Researcher: The target is CcmA, the cytochrome c biogenesis heme-transporting ATPase from Gammaproteobacteria: MRLDVVGLHCTRGYRSLFSELAFTLEAGQLLLVEGHNGSGKTTLLKTLAGLREPDAGQVLWEQQQPIVWLGHSNGIKDDLTALENLQMMQVMAGADSLLRRDAKSCISTLERMGLAGNGHRFPRHFSAGMKRRLALCRLLLSSACLWILDEPQAALDKAGIQLFEALLAEHLAQGGSAIMTSHHHVGLQGSHIQRLLLAA

The starting design is a nanobody: EVQLVESGGGLVQAGGSLRLSCAASGFTYPPNLMTWYRQAPGKEREWVAAIVGRRFTLYADSVKGRFTISRDNSKNTVYLQMNSLKPEDTAVYYCNVVVVGLRLKADDYWGQGTQVTVSS

A model of the two together, with the target as the first chain:
Amino acid sequence: MRLDVVGLHCTRGYRSLFSELAFTLEAGQLLLVEGHNGSGKTTLLKTLAGLREPDAGQVLWEQQQPIVWLGHSNGIKDDLTALENLQMMQVMAGADSLLRRDAKSCISTLERMGLAGNGHRFPRHFSAGMKRRLALCRLLLSSACLWILDEPQAALDKAGIQLFEALLAEHLAQGGSAIMTSHHHVGLQGSHIQRLLLAA
Amino acid sequence: EVQLVESGGGLVQAGGSLRLSCAASGFTYPPNLMTWYRQAPGKEREWVAAIVGRRFTLYADSVKGRFTISRDNSKNTVYLQMNSLKPEDTAVYYCNVVVVGLRLKADDYWGQGTQVTVSS
Repeated sequence: MRLDVVGLHCTRGYRSLFSELAFTLEAGQLLLVEGHNGSGKTTLLKTLAGLREPDAGQVLWEQQQPIVWLGHSNGIKDDLTALENLQMMQVMAGADSLLRRDAKSCISTLERMGLAGNGHRFPRHFSAGMKRRLALCRLLLSSACLWILDEPQAALDKAGIQLFEALLAEHLAQGGSAIMTSHHHVGLQGSHIQRLLLAA
Repeated sequence: EVQLVESGGGLVQAGGSLRLSCAASGFTYPPNLMTWYRQAPGKEREWVAAIVGRRFTLYADSVKGRFTISRDNSKNTVYLQMNSLKPEDTAVYYCNVVVVGLRLKADDYWGQGTQVTVSS
């Protein structure tokens, strides 16, 4: 599994956000995208996730495998219970997937994300941190090898950040890859972290 | 005993309509997730439309705007209204139902399938 980015160029209006951007991301690697607010971090992540077109260049995703996207928005439906939100995520994760609709899997995911006992509750009654934990459940419900995460730790307390870091470490150890932004220090170790600084 | 009975399939010309039904009986609790799948010859089974909870609907891109899923809770029945049918919609259509009880105990059920054939 490999992602190759060649000559990538994106603008906003008349302003170039980045140009001639190139990098390679391999299995087991984390790409940490850094830069000031307004430097184009979210634009880059959306472009890599296929949610917008670059103005030039190519994003070459080897094997065309599925990607999990988590943006600033949680993508949570307030009119569905927590459990129903996870069931929705399972349906959307794979048309042919036999991994879906197993409510035991959804229940164990809620427990792992620190939401035990909340399966029948509606997210409109959740704190911002609980909603972010619920949104992060999609990482456990998907078999995608590539995670693209825009500030995934936002709204999480210390325990929630540690939980997310454990999930990320586990994903990388299994040969998965990730691209993320963060305003916080990422507590992962080692040579499998690649950093990309977007300059204004 | 839980039973799912699909009906409403058949042969129809392109541009036509069919309405599939999935009658569900024997449940202690109302279904939490009801999904229509389809499987064309030589292809893998794919989801088509789903209702999550009481009324939240989801559609695969290939059928969006043409198919409508609905449920009648008084009859424990889910429907799939299929309009503007295309030959590519030819498949066996399956109903899948997930029930989660008060103790968060989950059960998953499948119907036997109903054939839809769209001629050009």

How does it sit on the target?

Modeller: None of these binders has been made or assayed, so all structures and outcomes are predictions. Numbering is sequential along each chain, not by an antibody scheme.

The binder's Val52, Phe56 and Leu58, in CDR2, cover a hydrophobic patch formed by the target's Leu80, Met88, Val91 and Met92. In CDR3, Val100 and Leu104 meet the target's His120, while framework Tyr37 hydrogen-bonds to the target's Arg101. Each mutant is compared with the parent sequence, meaning the best design so far.

Researcher: Asn32, in CDR1, only brushes the target's Glu84 and Gln87. What does Asn32Trp do?

Modeller: Predicted affinity decreases, and the mutant has no reliable binding pose. An indole may be too bulky beside these polar residues.

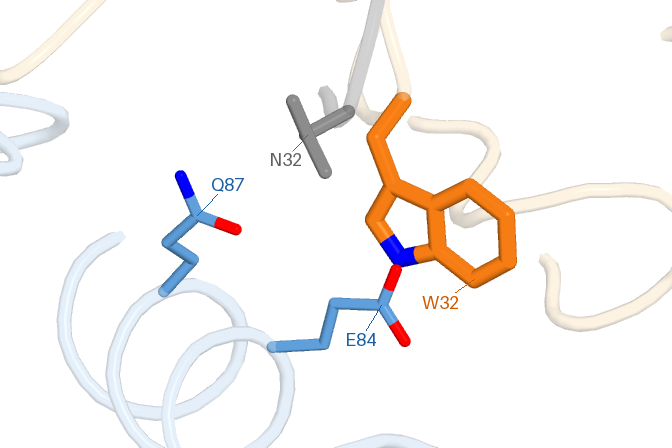
Asn32Trp overlaid on the parent pose near target Glu84 and Gln87, with the old side chain gray, the new one orange and target residues blue. In every panel, a dashed line is a polar contact in that particular model; only those that persist from model to model count as bonds in the text.

Researcher: The binder's Phe56 rests against the target's Lys77, Leu80 and Met88. What about Phe56Asn?

Modeller: It is computed to be unfavorable, and the binder's placement becomes uncertain. A small amide probably cannot cover leucine and methionine as the ring does.

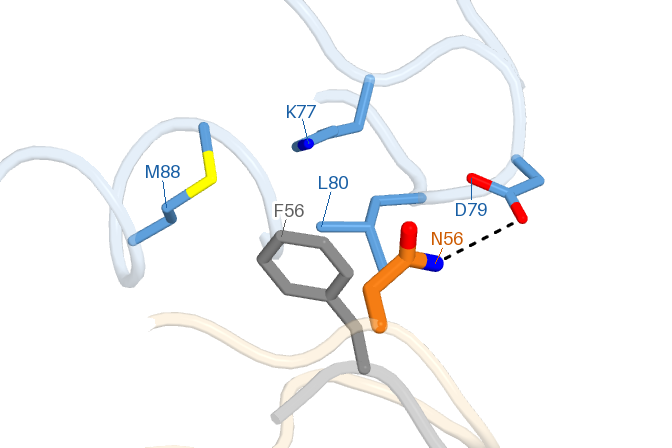
Phe56Asn beside target Lys77, Leu80 and Met88.

Researcher: And Ala50Phe, in CDR2, where alanine touches the target's Val91?

Modeller: The predicted effect is negative. No dependable pose emerges, perhaps because a space that suits a methyl group cannot hold a ring.

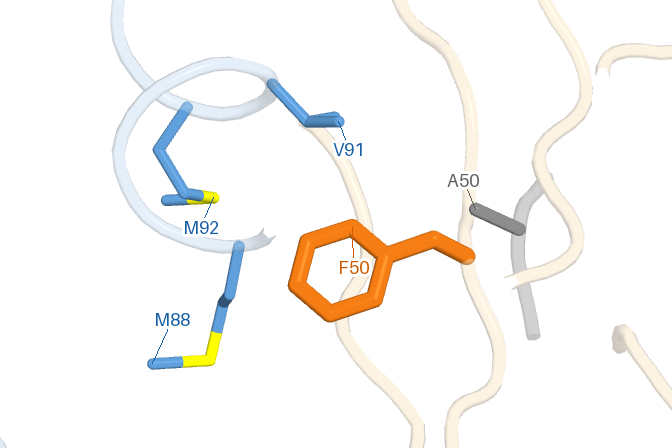
Ala50Phe with target Met88, Val91 and Met92.

Researcher: The binder's Leu58 lies against the target's Met88, Val91 and Met92. How does Leu58Tyr fare?

Modeller: Predicted affinity decreases, with no trustworthy geometry. Tyrosine's length and polar tip may fit this nonpolar patch poorly.

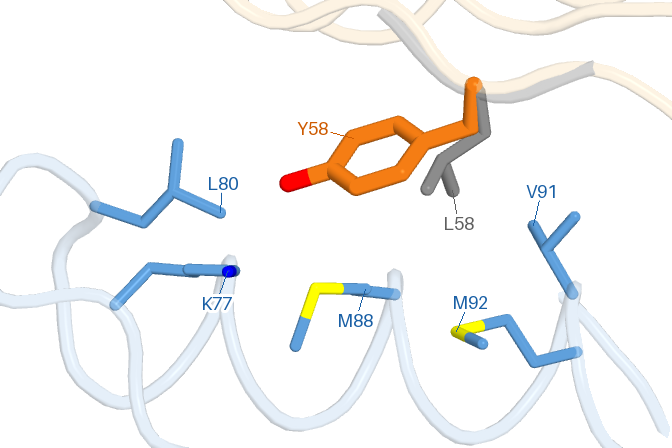
Leu58Tyr overlaid on the parent pose near target Met88, Val91 and Met92.

Researcher: In CDR3, Leu104 contacts the target's Ile107 and His120. What happens with Leu104Gln?

Modeller: The mutation is computed to be unfavorable. The pose is unresolved, but glutamine plausibly gives up hydrophobic contact with that isoleucine.

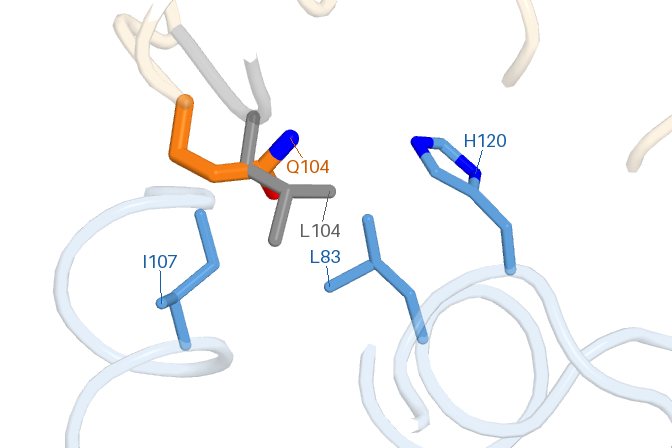
Leu104Gln overlaid on the parent pose near target Leu83, Ile107 and His120.

Researcher: What if Phe56Asp replaces the ring next to the target's Lys77, Leu80 and Met88?

Modeller: The predicted effect is negative, and the binder cannot be placed with confidence. Even with a lysine nearby, burying a carboxylate against nonpolar residues is probably costly.

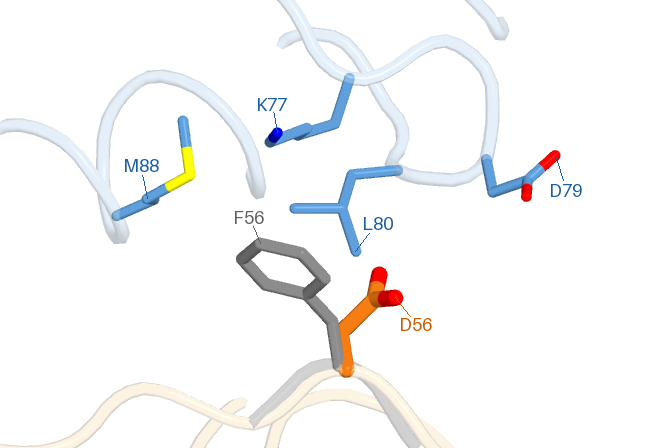
Phe56Asp overlaid on the parent pose near target Lys77, Asp79, Leu80 and Met88.

Researcher: And Leu58Phe, at the contact with the target's Met88, Val91 and Met92?

Modeller: Predicted affinity decreases, without a reliable pose. Phenylalanine lacks tyrosine's hydroxyl, so the ring's size or shape seems to be their shared problem.

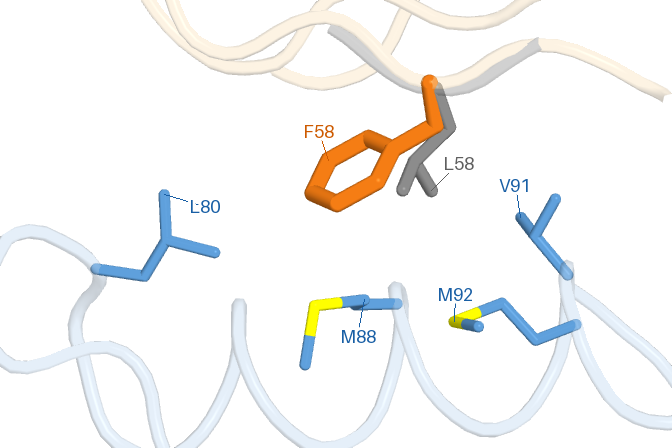
Leu58Phe overlaid on the parent pose near target Met88, Val91 and Met92.

Researcher: What does Leu58Ile do against those same three target residues?

Modeller: Predicted affinity increases, and this mutant becomes the parent sequence. Isoleucine keeps all three contacts, and the binder's framework Trp47 gains one with the target's Met92. Branching closer to the backbone may improve the fit without adding volume.

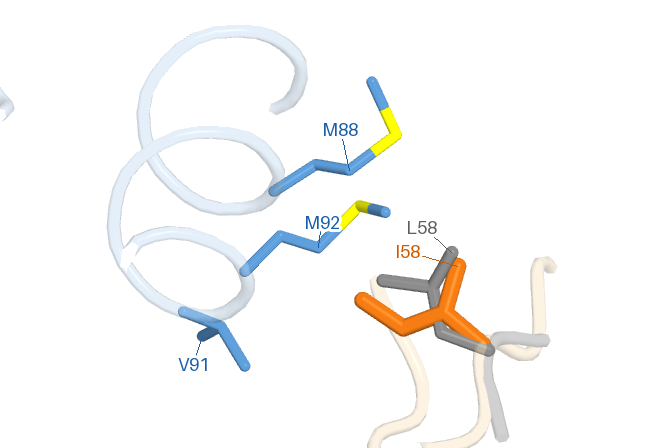
Leu58Ile with target Met88, Val91 and Met92.

Researcher: How about Leu104Tyr, replacing the leucine on the target's Ile107 and His120?

Modeller: The predicted effect is strongly positive, and the mutation is kept. Tyrosine retains both contacts, reaches the target's Gly117 and Gly119, and hydrogen-bonds to their backbones. The backbone of the binder's Gly101 also gains a hydrogen bond to the target's His120. The ring probably preserves packing while positioning its hydroxyl to anchor CDR3 to this target loop.

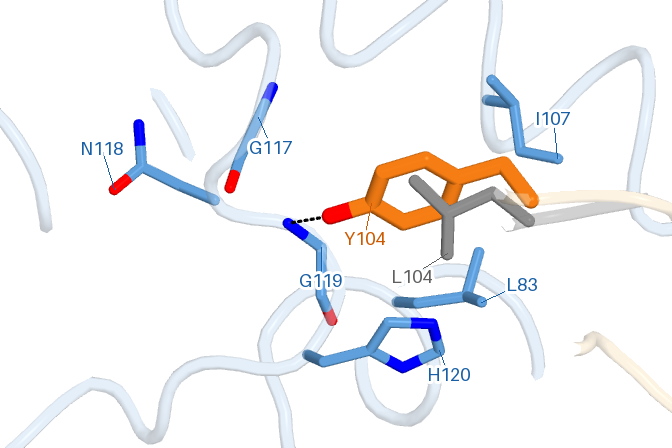
Leu104Tyr with target Ile107, Gly117, Gly119 and His120.

Researcher: The binder's Ile58 now covers the target's Met88, Val91 and Met92. What does Ile58Val do?

Modeller: It is computed to be unfavorable. Valine, one carbon smaller, only grazes Met92 and seems too short for the patch. The binder's Tyr37 and Arg45 also lose contacts that the parent sequence makes with the target's Leu98.

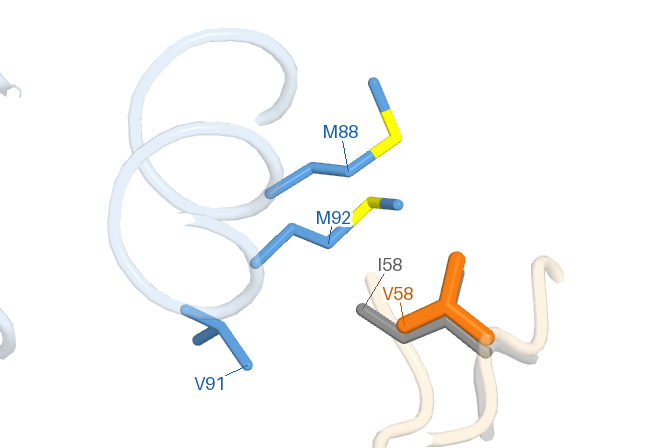
Ile58Val with target Met88, Val91 and Met92.

Researcher: Asp108, in CDR3, has only marginal contact with the target's Arg101. And Asp108Gly?

Modeller: Predicted affinity decreases. The glycine makes no lasting contact, and the binder's Gly101 loses its hydrogen bond to the target's His120. Added flexibility may unsettle CDR3.

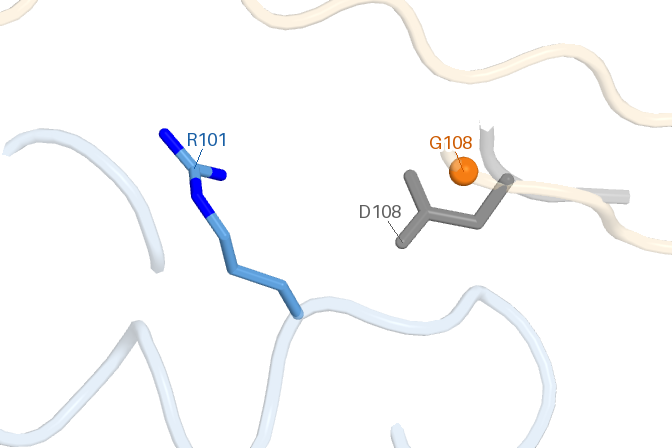
Asp108Gly beside target Arg101.

Researcher: What about Phe56Ile, where the ring meets the target's Lys77, Leu80 and Met88?

Modeller: Predicted affinity decreases sharply, and no convincing pose remains. Together with the asparagine and aspartate mutants, this suggests that the site needs a broad aromatic face as well as hydrophobicity.

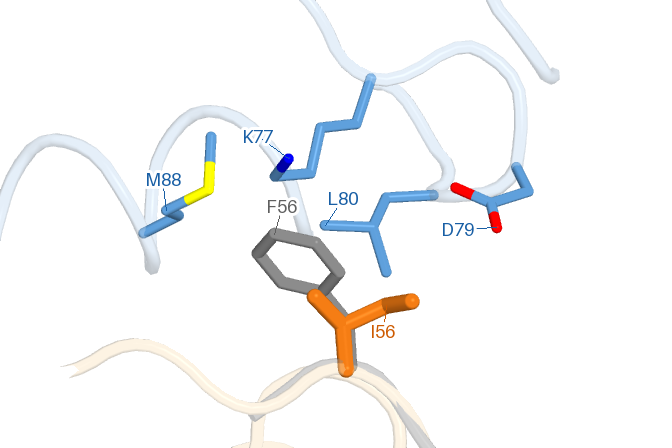
Phe56Ile beside target Lys77, Leu80 and Met88.

Researcher: Thr35, in CDR1, lightly touches the target's Val91. How does Thr35Gln fare?

Modeller: It is computed to be favorable and joins the parent sequence. Glutamine only skims the target's Val91 and Arg101. Meanwhile, the binder's Tyr37 loses its hydrogen bond to that arginine, and its Trp47 loses contact with the target's Met92. These contacts do not explain the gain.

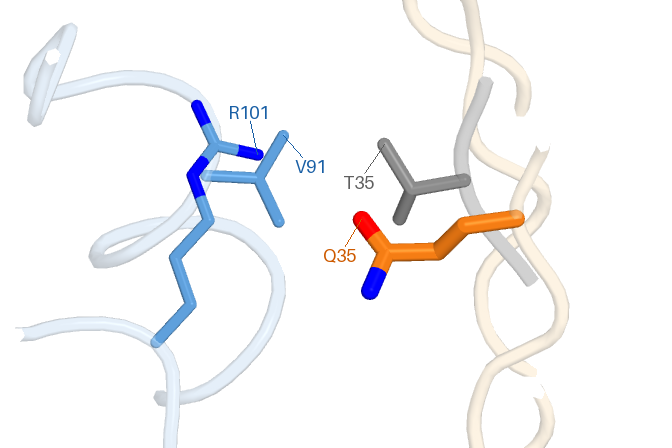
Thr35Gln with target Val91 and Arg101.

Researcher: In this background, what does Ile58Tyr do at the contact with the target's Met88, Val91 and Met92?

Modeller: The predicted effect is negative. Tyrosine touches all three, and the binder's Asn32 gains a hydrogen bond to the target's Glu84. However, the binder's Phe56 trades the target's Met88 for Asp79, so the new ring may be pushing its neighbour off a better partner.

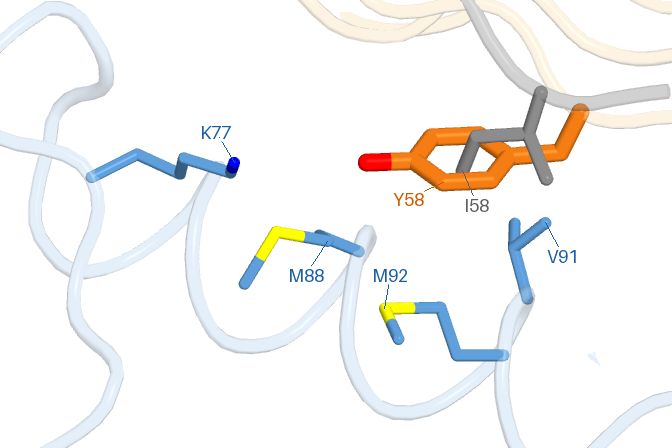
Ile58Tyr with target Lys77, Met88, Val91 and Met92.

Researcher: The binder's Tyr104 sits against the target's Ile107 and His120 and hydrogen-bonds to its Gly117 and Gly119. What about Tyr104Arg?

Modeller: It is computed to be highly unfavorable. Arginine keeps the isoleucine contact and forms a salt bridge with the target's Glu111, but loses the loop contacts, and the binder's Gly101 no longer bonds to the target's His120. One charge pair apparently cannot replace that network.

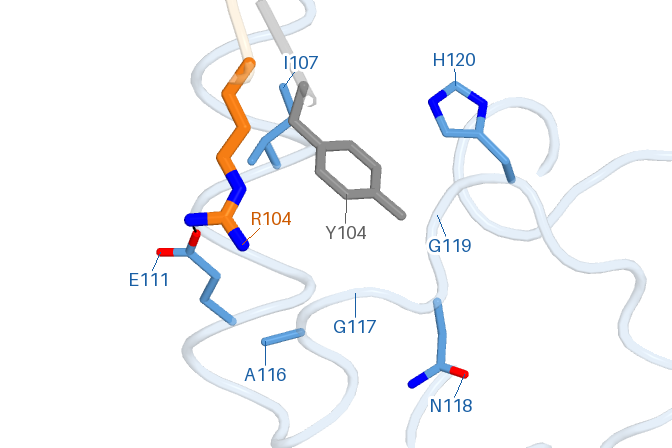
Tyr104Arg with target Ile107, Glu111, Gly117, Gly119 and His120.

Researcher: Leu102, in CDR3, just grazes the target's His120. And Leu102Phe?

Modeller: Predicted affinity is essentially unchanged, so the parent sequence stays. Phenylalanine touches the histidine just as lightly, though the binder's Tyr37 loses contact with the target's Leu98. The mutated side chain is probably too peripheral to matter much.

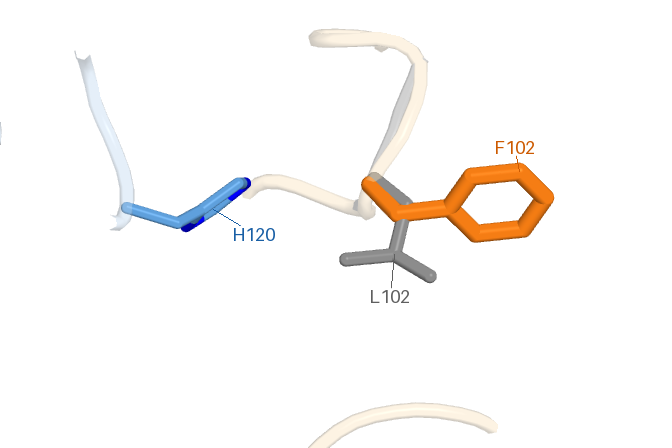
Leu102Phe beside target His120.

Researcher: In CDR3, the backbone of Gly101 hydrogen-bonds to the target's His120. What does Gly101Trp do?

Modeller: The predicted effect is strongly negative. Tryptophan finds no stable partner, the binder's Tyr104 loses its packing and hydrogen bond with the target's Gly117, and its Tyr37 leaves the target's Leu98. A new hydrogen bond from the binder's Asn32 to the target's Glu84 does not compensate. Glycine probably permits a loop shape that tryptophan disrupts.

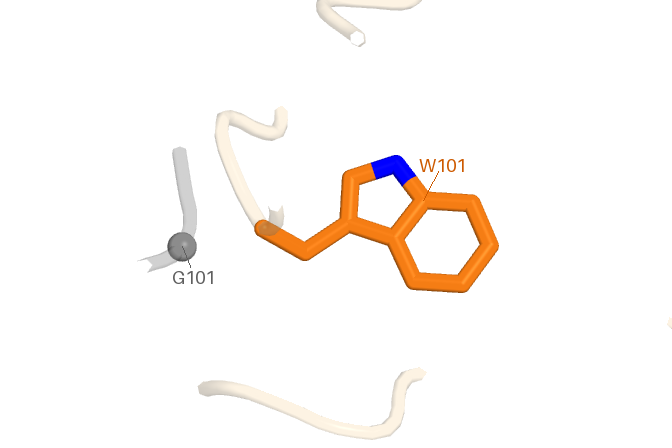
Gly101Trp, with no target residue near enough to be drawn.

Researcher: Gly53, in CDR2, makes faint contact with the target's Leu80 and Glu84. How about Gly53Arg?

Modeller: Predicted affinity decreases greatly, and the pose becomes unreliable. Despite the nearby glutamate, there may be no room for arginine, or the turn may need glycine's backbone freedom.

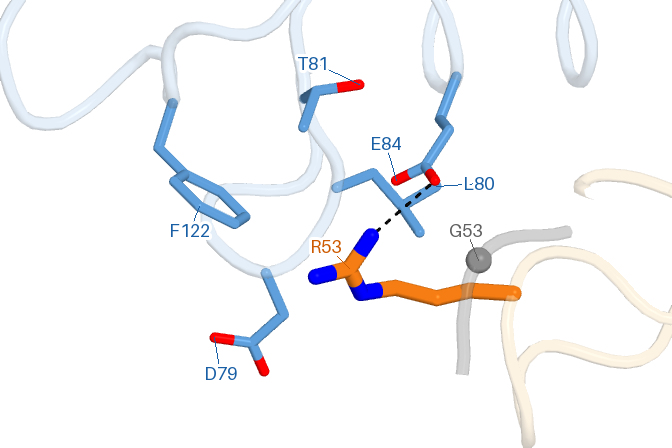
Gly53Arg with target Asp79, Leu80, Thr81, Glu84 and Phe122.

Researcher: Which design is best overall?

Modeller: The one carrying Thr35Gln, Leu58Ile and Leu104Tyr. Its interface is confidently modelled, and its predicted binding is far better than the starting design's. Its sequence is: EVQLVESGGGLVQAGGSLRLSCAASGFTYPPNLMQWYRQAPGKEREWVAAIVGRRFTIYADSVKGRFTISRDNSKNTVYLQMNSLKPEDTAVYYCNVVVVGLRYKADDYWGQGTQVTVSS

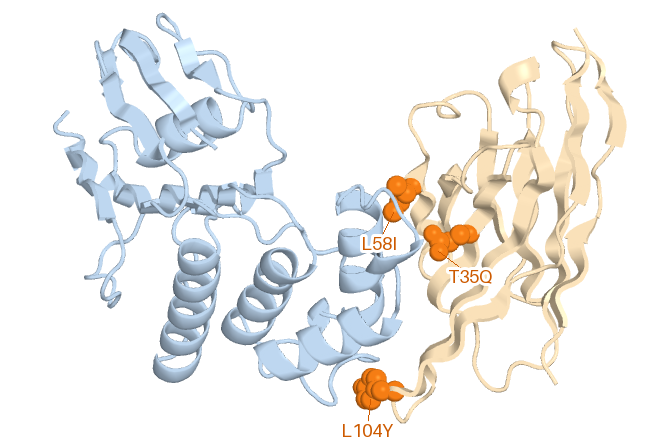
The final complex, with the target pale blue, the binder pale orange and the side chains that differ from the start as orange spheres.

Researcher: What does this target want from a binder?

Modeller: The predictions favor two anchors. One is CDR2 on the target's Leu80, Met88, Val91 and Met92, with phenylalanine at binder position 56 and isoleucine at 58, where valine seems too small and rings too large. The other is CDR3 on the target's loop from Gly117 to His120, with tyrosine at binder position 104 for packing and hydrogen bonds, and glycine at 101. Around these, the binder's Trp47 rests on the target's Val91 and Arg101, and its Tyr37 and Trp110 on the target's Leu98. Glutamine at binder position 35 and aspartate at 108 are also favored, despite little direct contact.

The predictions argue against bulky replacements at binder positions 32, 50, 53 and 101, against removing the ring at 56, and against trading the tyrosine's hydrogen bonds at 104 for a salt bridge.